# Side-chain changes in a minibinder against a Sulfolobaceae heme-binding protein

The target was a heme-binding protein from Sulfolobaceae.

Target sequence: MNILNKLGISDELADMLINEAVRKAKELGVNVSIAIVDEGGELKAFKRMDGAPILTIQIAIDKSWTAVSFGIPTHEWYNILKDNPSLAMGFPKIPRLIIFGGGFPIIYKEQVIGGIGVSGASAEQDMEIAKSALKRLES

Starting minibinder: SDEEAEEALRREVERIARESRRRRLSFRTYMYRVWRAALRAAEDQGGNDDVRARFLSIGIAYGLRLFQ

Folding the sequences together gives this model.
């Protein structure tokens, strides 16, 4: 029987990541939406802090989706695309694709198990919040 | 040299692609490994922003091509 086994993020780990992201957002004095998607790109956990604009909901979800889809942080794509015109013509046409910062793959033992997306602050702050959450996996 | 380092990166991406096919790795896990390889290659060459962008571009574009 040819059945694939895939590693995916648990709801408990997703909640822990969201809690750490919220802690960091509060430390920075910003209000954000935070999305965790599973290994298939489906929403696993989500929080919109009070004060985070409604548009940040879908943006956070799409950042996490983009990151899990490629296994590459969303901010890397600008530099890749600027030097690859054929990719640059195609990538922006992919629905849901986000090529600015705030989305990261969630990695366990060199495998992508999910994605995190943060939206609502500057791109740098969104990235800092996501990175802070992911540090919990490295301890 | 830059040319040697770029060719070394391409050979490493080819190795990752063969391993990925043998192990049936997911696209995203394969691309993560390609991305990490490109980062390491850039770091070995000094690691400034222009070098990083160049090696990421080479590695990711080639990695996408080889996945097919």
């Amino acid at each position: 029987m040819n059945i694939l086994n895939k590693l995916g993020i648990s709801d408990e780990l997703a909640d822990m990541l969201i809690n750490e992201a919220v802690r960091k957002a509060k430390e920075l004095g910003v209000n954000v939406s935070i999305a965790i998607v599973d290994e298939g790109g489906e929403l696993k956990a989500f929080k919109r802090m009070d004060g985070a604009p409604i548009l940040t909901i879908q943006i956070a979800i799409d950042k996490s989706w983009t990151a899990v889809s490629f296994g590459i942080p969303t901010h890397e794509w600008y530099n890749i695309l600027k030097d690859n015109p054929s990719l640059a013509m195609g990538f922006p046409k992919i629905p849901r694709l986000i090529i600015f910062g705030g989305g990261f793959p969630i990695i366990y033992k060199e495998q992508v198990i999910g994605g995190i997306g943060v939206s609502g602050a500057s791109a740098e702050q969104d990235m800092e919040i996501a990175k802070s959450a992911l540090k919990r996996l490295e301890s | 040299s830059d040319e040697e380092a770029e060719e070394a990166l391409r050979r490493e991406v080819e190795r990752i692609a063969r391993e990925s096919r043998r192990r049936r790795l997911s696209f995203r896990t394969y691309m993560y490994r390609v991305w990490r390889a490109a980062l390491r290659a850039a770091e070995d060459q000094g690691g400034n922003d222009d070098v990083r962008a160049r090696f990421l571009s080479i590695g990711i574009a080639y990695g996408l091509r080889l996945f097919q």

Every structure described here, and every rise, fall or tie in rank, was a computational estimate rather than a measurement.

## Trial 1: R28Y

R28Y ranked lower than the starting design, which remained the current lead. On binder helix 2, R28 had hydrogen-bonded to the target backbone at E39 and V68 while lying against V68 and V112. With tyrosine, the binder could not be placed reliably. A rigid, neutral ring was probably a poor substitute for a flexible, positively charged side chain able to reach backbone oxygens.

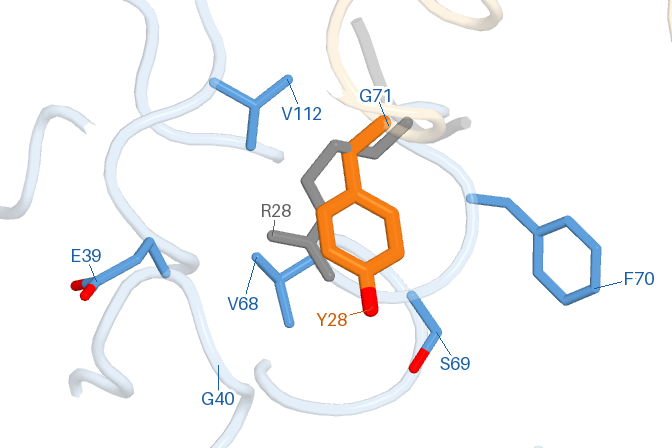
R28Y near target E39, V68 and V112, with the old side chain in gray, the new one in orange and target residues in blue. Dashes in these pictures mark polar contacts in a single prediction; the description keeps to bonds found in a majority of the models.

## Trial 2: L64M

L64M left the ranking about the same and was not kept. L64, on binder helix 3, had rested against target L87, which methionine only grazed. Elsewhere, binder A53 gained contact with target K82, while binder I60 lost target I72 and W77. The gain may have helped offset the looser hydrophobic packing.

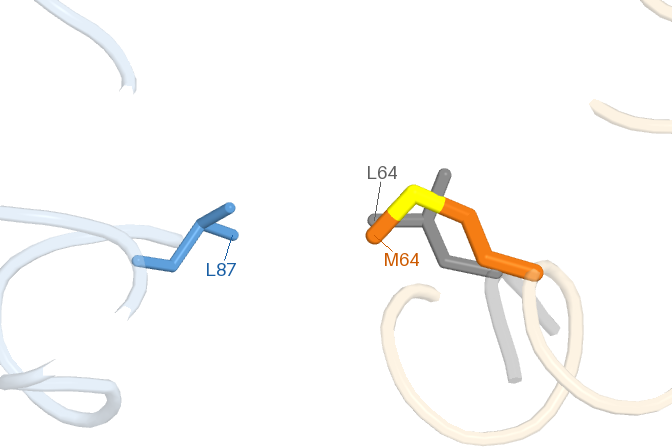
L64M beside target L87.

## Trial 3: F27Y

With F27Y the design ranked lower, so phenylalanine stayed. This helix 2 residue had packed against target F70, and the mutant gave no dependable model of the complex. Tyrosine adds only a hydroxyl, which suggested that this aromatic contact had either no room for the group or no partner to compensate for its removal from water.

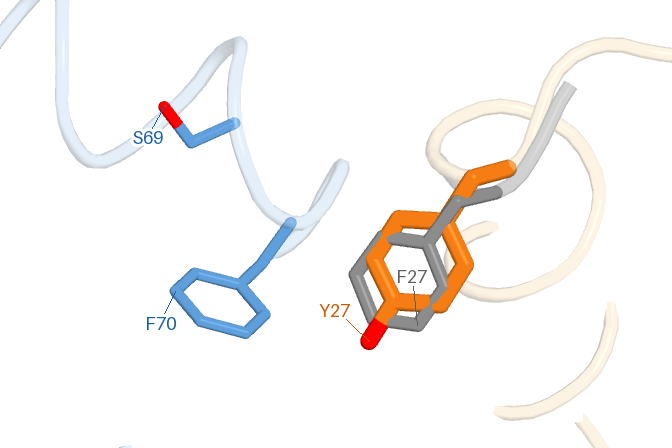
F27Y with target S69 and F70.

## Trial 4: T29W

T29W ranked about level with the current lead and was set aside. On helix 2, T29 had touched target Q111 and hydrogen-bonded to the backbone of V112, in a strand. Tryptophan gave up that bond but spread across target I107, E110 and Q111. Binder R28 meanwhile bonded to the target's V112 backbone and added packing against E39 and F70, plausibly making up for the loss.

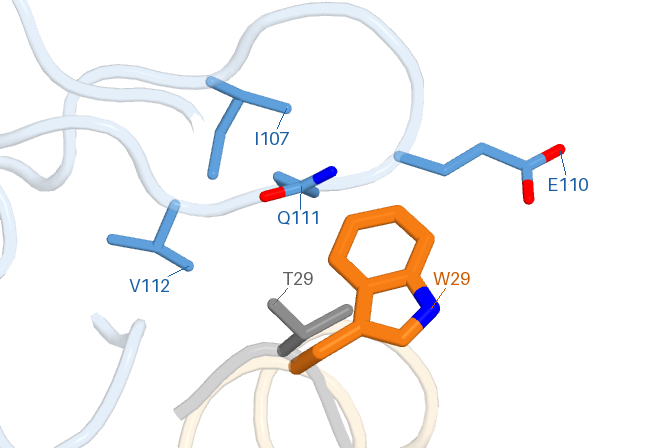
T29W among target I107, E110, Q111 and V112.

## Trial 5: S57V

S57V lowered the rank and was dropped. The serine, on helix 3, had formed a hydrogen bond with N84 in a target loop; with valine, the binder's position became uncertain. Valine has no hydroxyl and branches close to the backbone, so lost polarity, crowding or both could have been responsible.

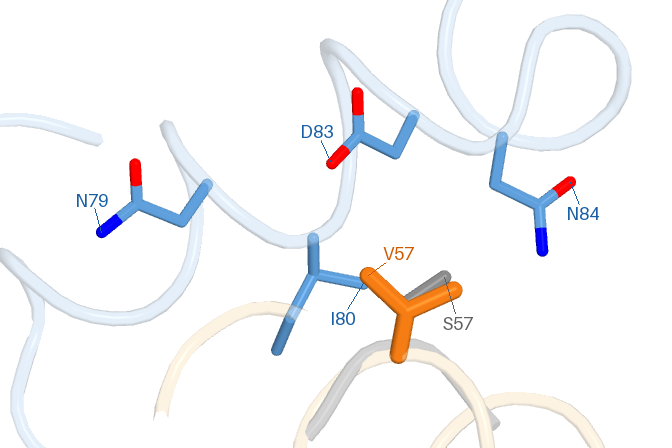
S57V near target N79, I80, D83 and N84.

## Trial 6: R33P

The R33P variant ranked lower and was discarded. R33 had only brushed target E110, yet the mutant yielded no trustworthy bound arrangement. So faint a contact hardly explained the result. Proline lacks the backbone amide hydrogen that helices rely on, and it probably distorted binder helix 2, which carried much of the interface.

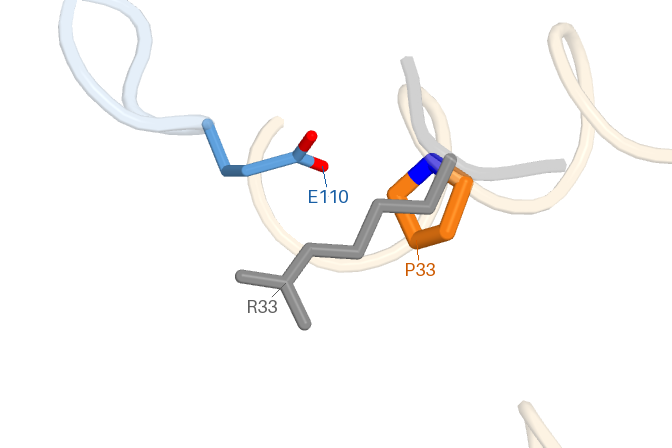
R33P beside target E110.

## Trial 7: E7A

E7A made no appreciable difference to the rank, and the current lead stood. Neither glutamate nor alanine at this helix 1 position made a lasting contact with the target. The charge was presumably too far from the interface for its removal to matter.

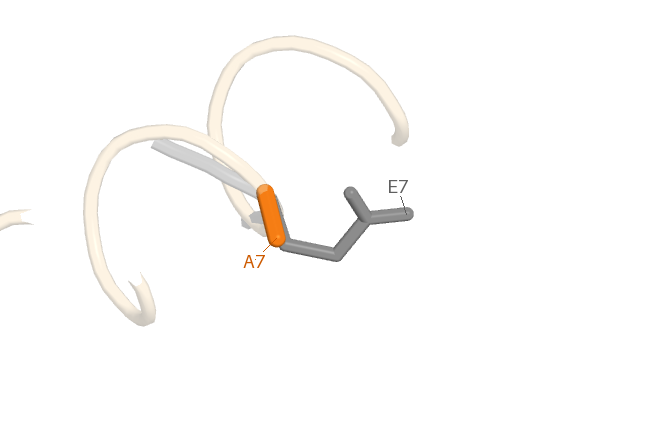
E7A, with no target residue near enough to be drawn.

## Trial 8: L56Y

The ranking held steady with L56Y, which was not adopted. L56, on helix 3, had skimmed target E76 and I80, whereas the longer tyrosine packed against E76, N79 and I80 and hydrogen-bonded to E76. Binder R33 also gained a bond to the target's E110 backbone, and binder D50 a salt bridge to target K82.

However, target E76 lost its hydrogen bond to binder W35 and its salt bridge to binder R52, and binder M31 came away from target I72. The mutation appeared to trade one set of interactions for another of similar worth.

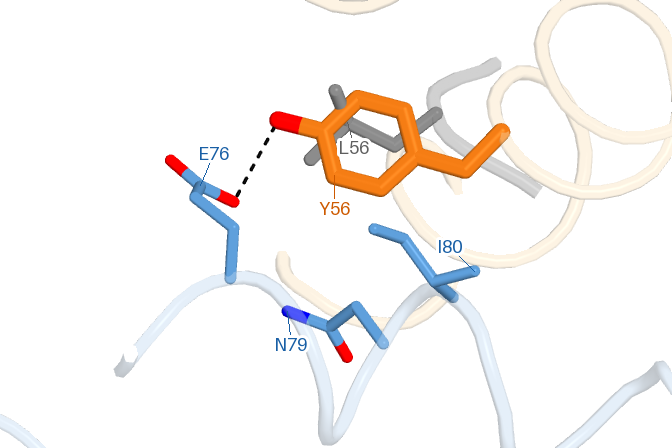
L56Y with target E76, N79 and I80.

## Trial 9: S57K

S57K ranked lower, and serine was retained. Where S57 had bonded to target N84, lysine left no reliable complex to inspect. Since both a nonpolar branched residue and a long charged one had now fared poorly, the site seemed to prefer a small, neutral, polar side chain, even with the target's acidic D83 nearby.

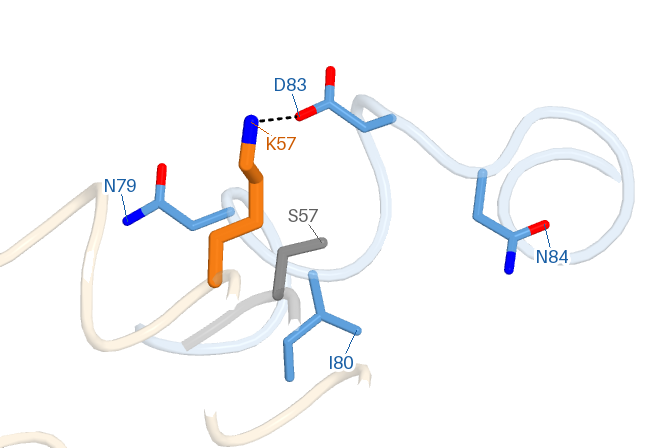
S57K near target N79, I80, D83 and N84.

## Trial 10: A61I

A61I roughly tied with the current lead and was left behind. On helix 3, A61 had scarcely reached target N84. Isoleucine packed against both N84 and I80, but binder L64 lost contact with target L87. The extra bulk may simply have moved the packing one turn along the helix.

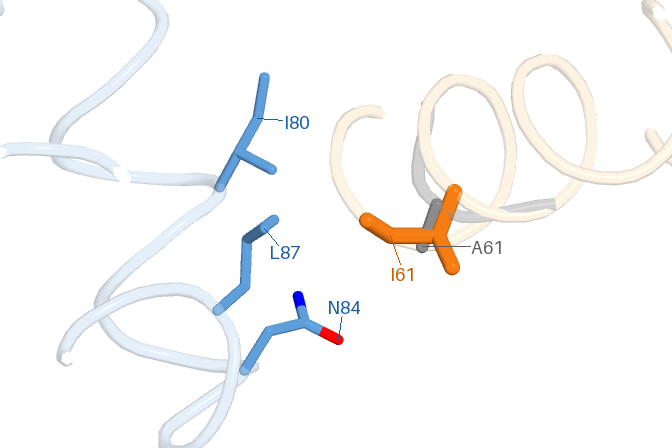
A61I with target I80, N84 and L87.

## Trial 11: M31L

M31L had a neutral effect on rank, so methionine stayed. M31, on helix 2, had lain against target I72, while leucine met F70 and W77 instead. This hydrophobic patch apparently accommodated either nonpolar shape without a clear preference.

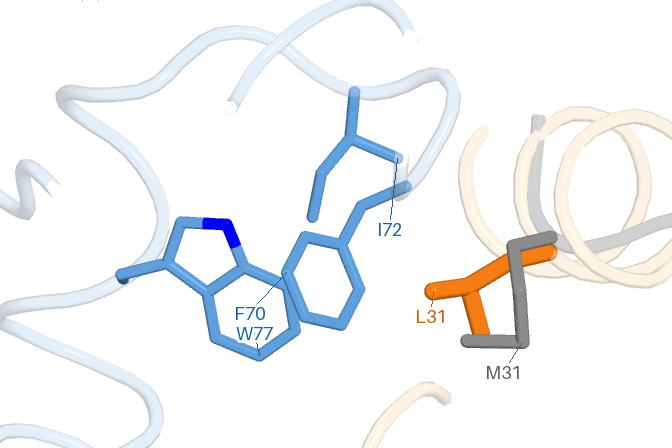
M31L among target F70, I72 and W77.

## Trial 12: Y32L/L64M

Together, Y32L/L64M ranked about the same as the current lead, and neither was carried forward. On helix 2, Y32 had covered target G71, I107 and E110; the smaller leucine kept only I107. Binder M64 reached target W77 as well as L87, and binder R28 added packing against target E39 and F70. As L64M alone had been neutral, the ring at position 32 seemed dispensable, at least in this combination.

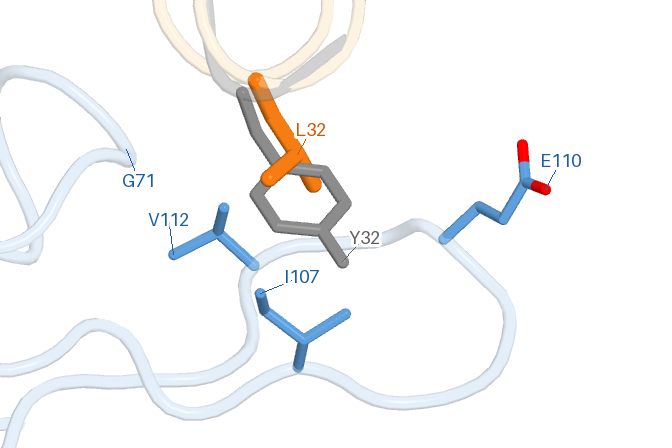
Y32L near target G71, I107, E110 and V112.

## Trial 13: W35Y

W35Y ranked higher and became the current lead. At this helix 2 position, both tryptophan and tyrosine lay against target loop residues I72 and P73, and both touched and hydrogen-bonded to target E76. The contacts therefore did not explain the gain. The smaller ring may have fitted more comfortably, or its hydroxyl may have met the carboxylate at a better angle.

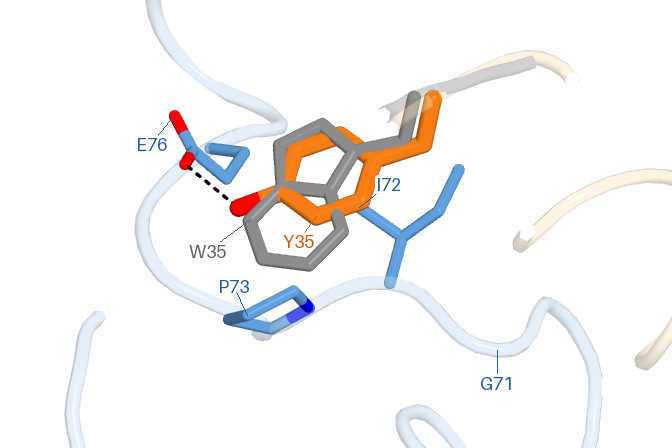
W35Y with target G71, I72, P73 and E76.

## Trial 14: A53S/A61S

Adding A53S/A61S to the current lead left its rank essentially unchanged, and both helix 3 alanines stayed. S53 preserved alanine's packing against target N79 and added hydrogen bonds to that residue's backbone and to target D83. A61 had only grazed target N84 and L87, whereas S61 bonded to N84 as binder S57 lost its own bond there. One serine seemed to stand in for the other, and the additional bonds may have done little more than replace bonds to water.

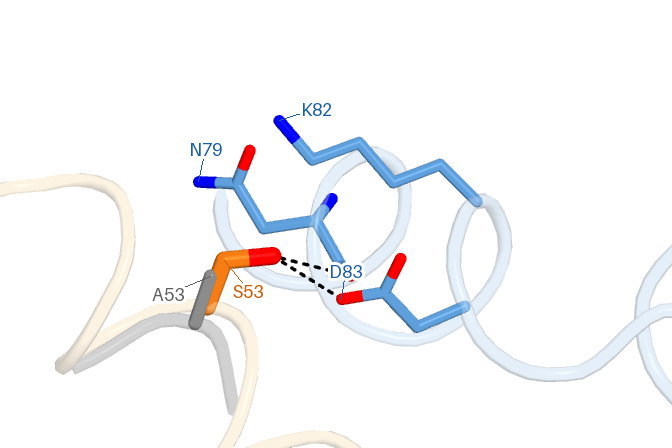
A53S near target N79, K82 and D83.

## Trial 15: T29N

T29N moved the design higher and joined W35Y in the current lead. In the preceding lead, T29 had hydrogen-bonded to the target's V112 backbone but no longer packed against Q111. Asparagine did both. Given that tryptophan had added surface, surrendered the bond and gained no rank, a compact polar side chain appeared to suit this strand.

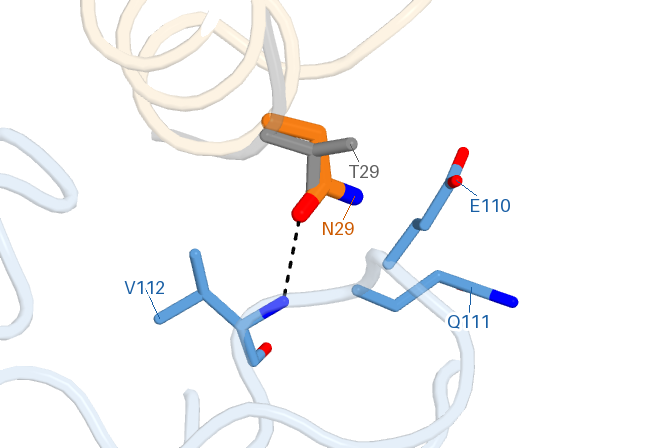
T29N beside target E110, Q111 and V112.

## Trial 16: R28K/I60V

The pair R28K/I60V ranked higher, and both mutations entered the current lead. Lysine kept arginine's hydrogen bond to the target's E39 backbone and its packing against V68 and V112; it lost the bond to V68 but added packing against E39. On helix 3, V60 met the same hydrophobic target residues as I60, namely I72, W77 and I80. The smaller side chains may have allowed a closer fit with similar chemistry, but neither was tested alone, so the credit could not be assigned.

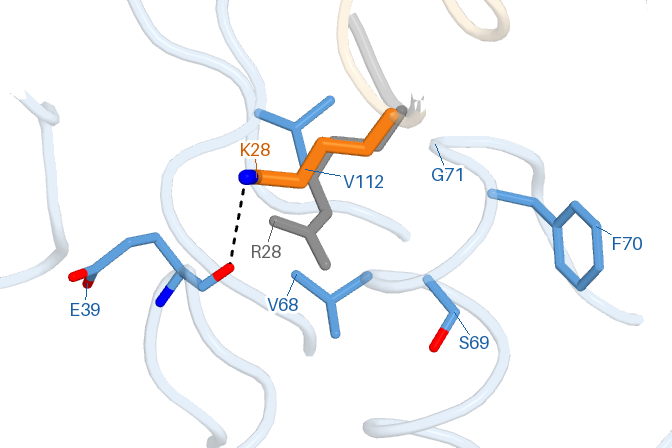
R28K near target E39, V68 and V112.

## Trial 17: Y35E

Y35E ranked far lower and was rejected. Y35 had covered target I72 and P73 and hydrogen-bonded to E76, while the glutamate variant had no convincing placement on the target. Removing the ring probably cost that packing, and a negative charge facing target E76 would be expected to repel it.

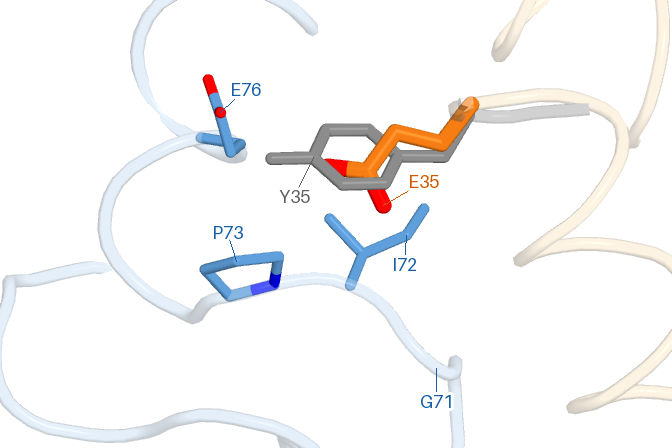
Y35E with target G71, I72, P73 and E76.

## What the predictions favored

The best design carried R28K/T29N/W35Y/I60V. It ranked far higher than the start, and its interface was predicted with confidence.

Final sequence: SDEEAEEALRREVERIARESRRRRLSFKNYMYRVYRAALRAAEDQGGNDDVRARFLSIGVAYGLRLFQ

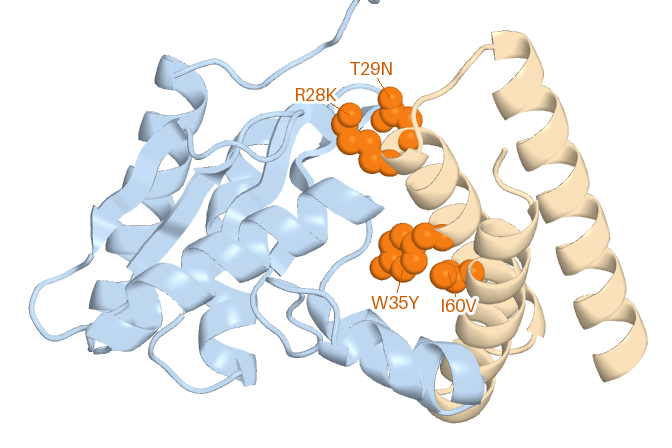
The final complex, with the target in pale blue, the binder in pale orange and side chains that differ from the start as orange spheres.

On binder helix 2, the predictions favored phenylalanine at 27 against target F70, a flexible positive side chain at 28 reaching the target's E39 backbone, and asparagine at 29 bonding to its V112 backbone. Position 35 was best served by an aromatic hydrogen-bond donor facing target I72, P73 and E76, with tyrosine ahead of tryptophan. Position 32, over target I107, appeared more tolerant.

On helix 3, the favored design paired R52 with target E76, set A53 against target N79 and offered the small polar S57 to target N84. Nonpolar side chains at 60 and 64 covered target I72, W77, I80 and L87.

The predictions argued against tyrosine at 27 or 28, proline within helix 2, valine or lysine at 57 and, above all, glutamate at 35. Extra bulk at 29, 56 or 61 brought no predicted advantage, with new contacts arriving as existing ones were lost.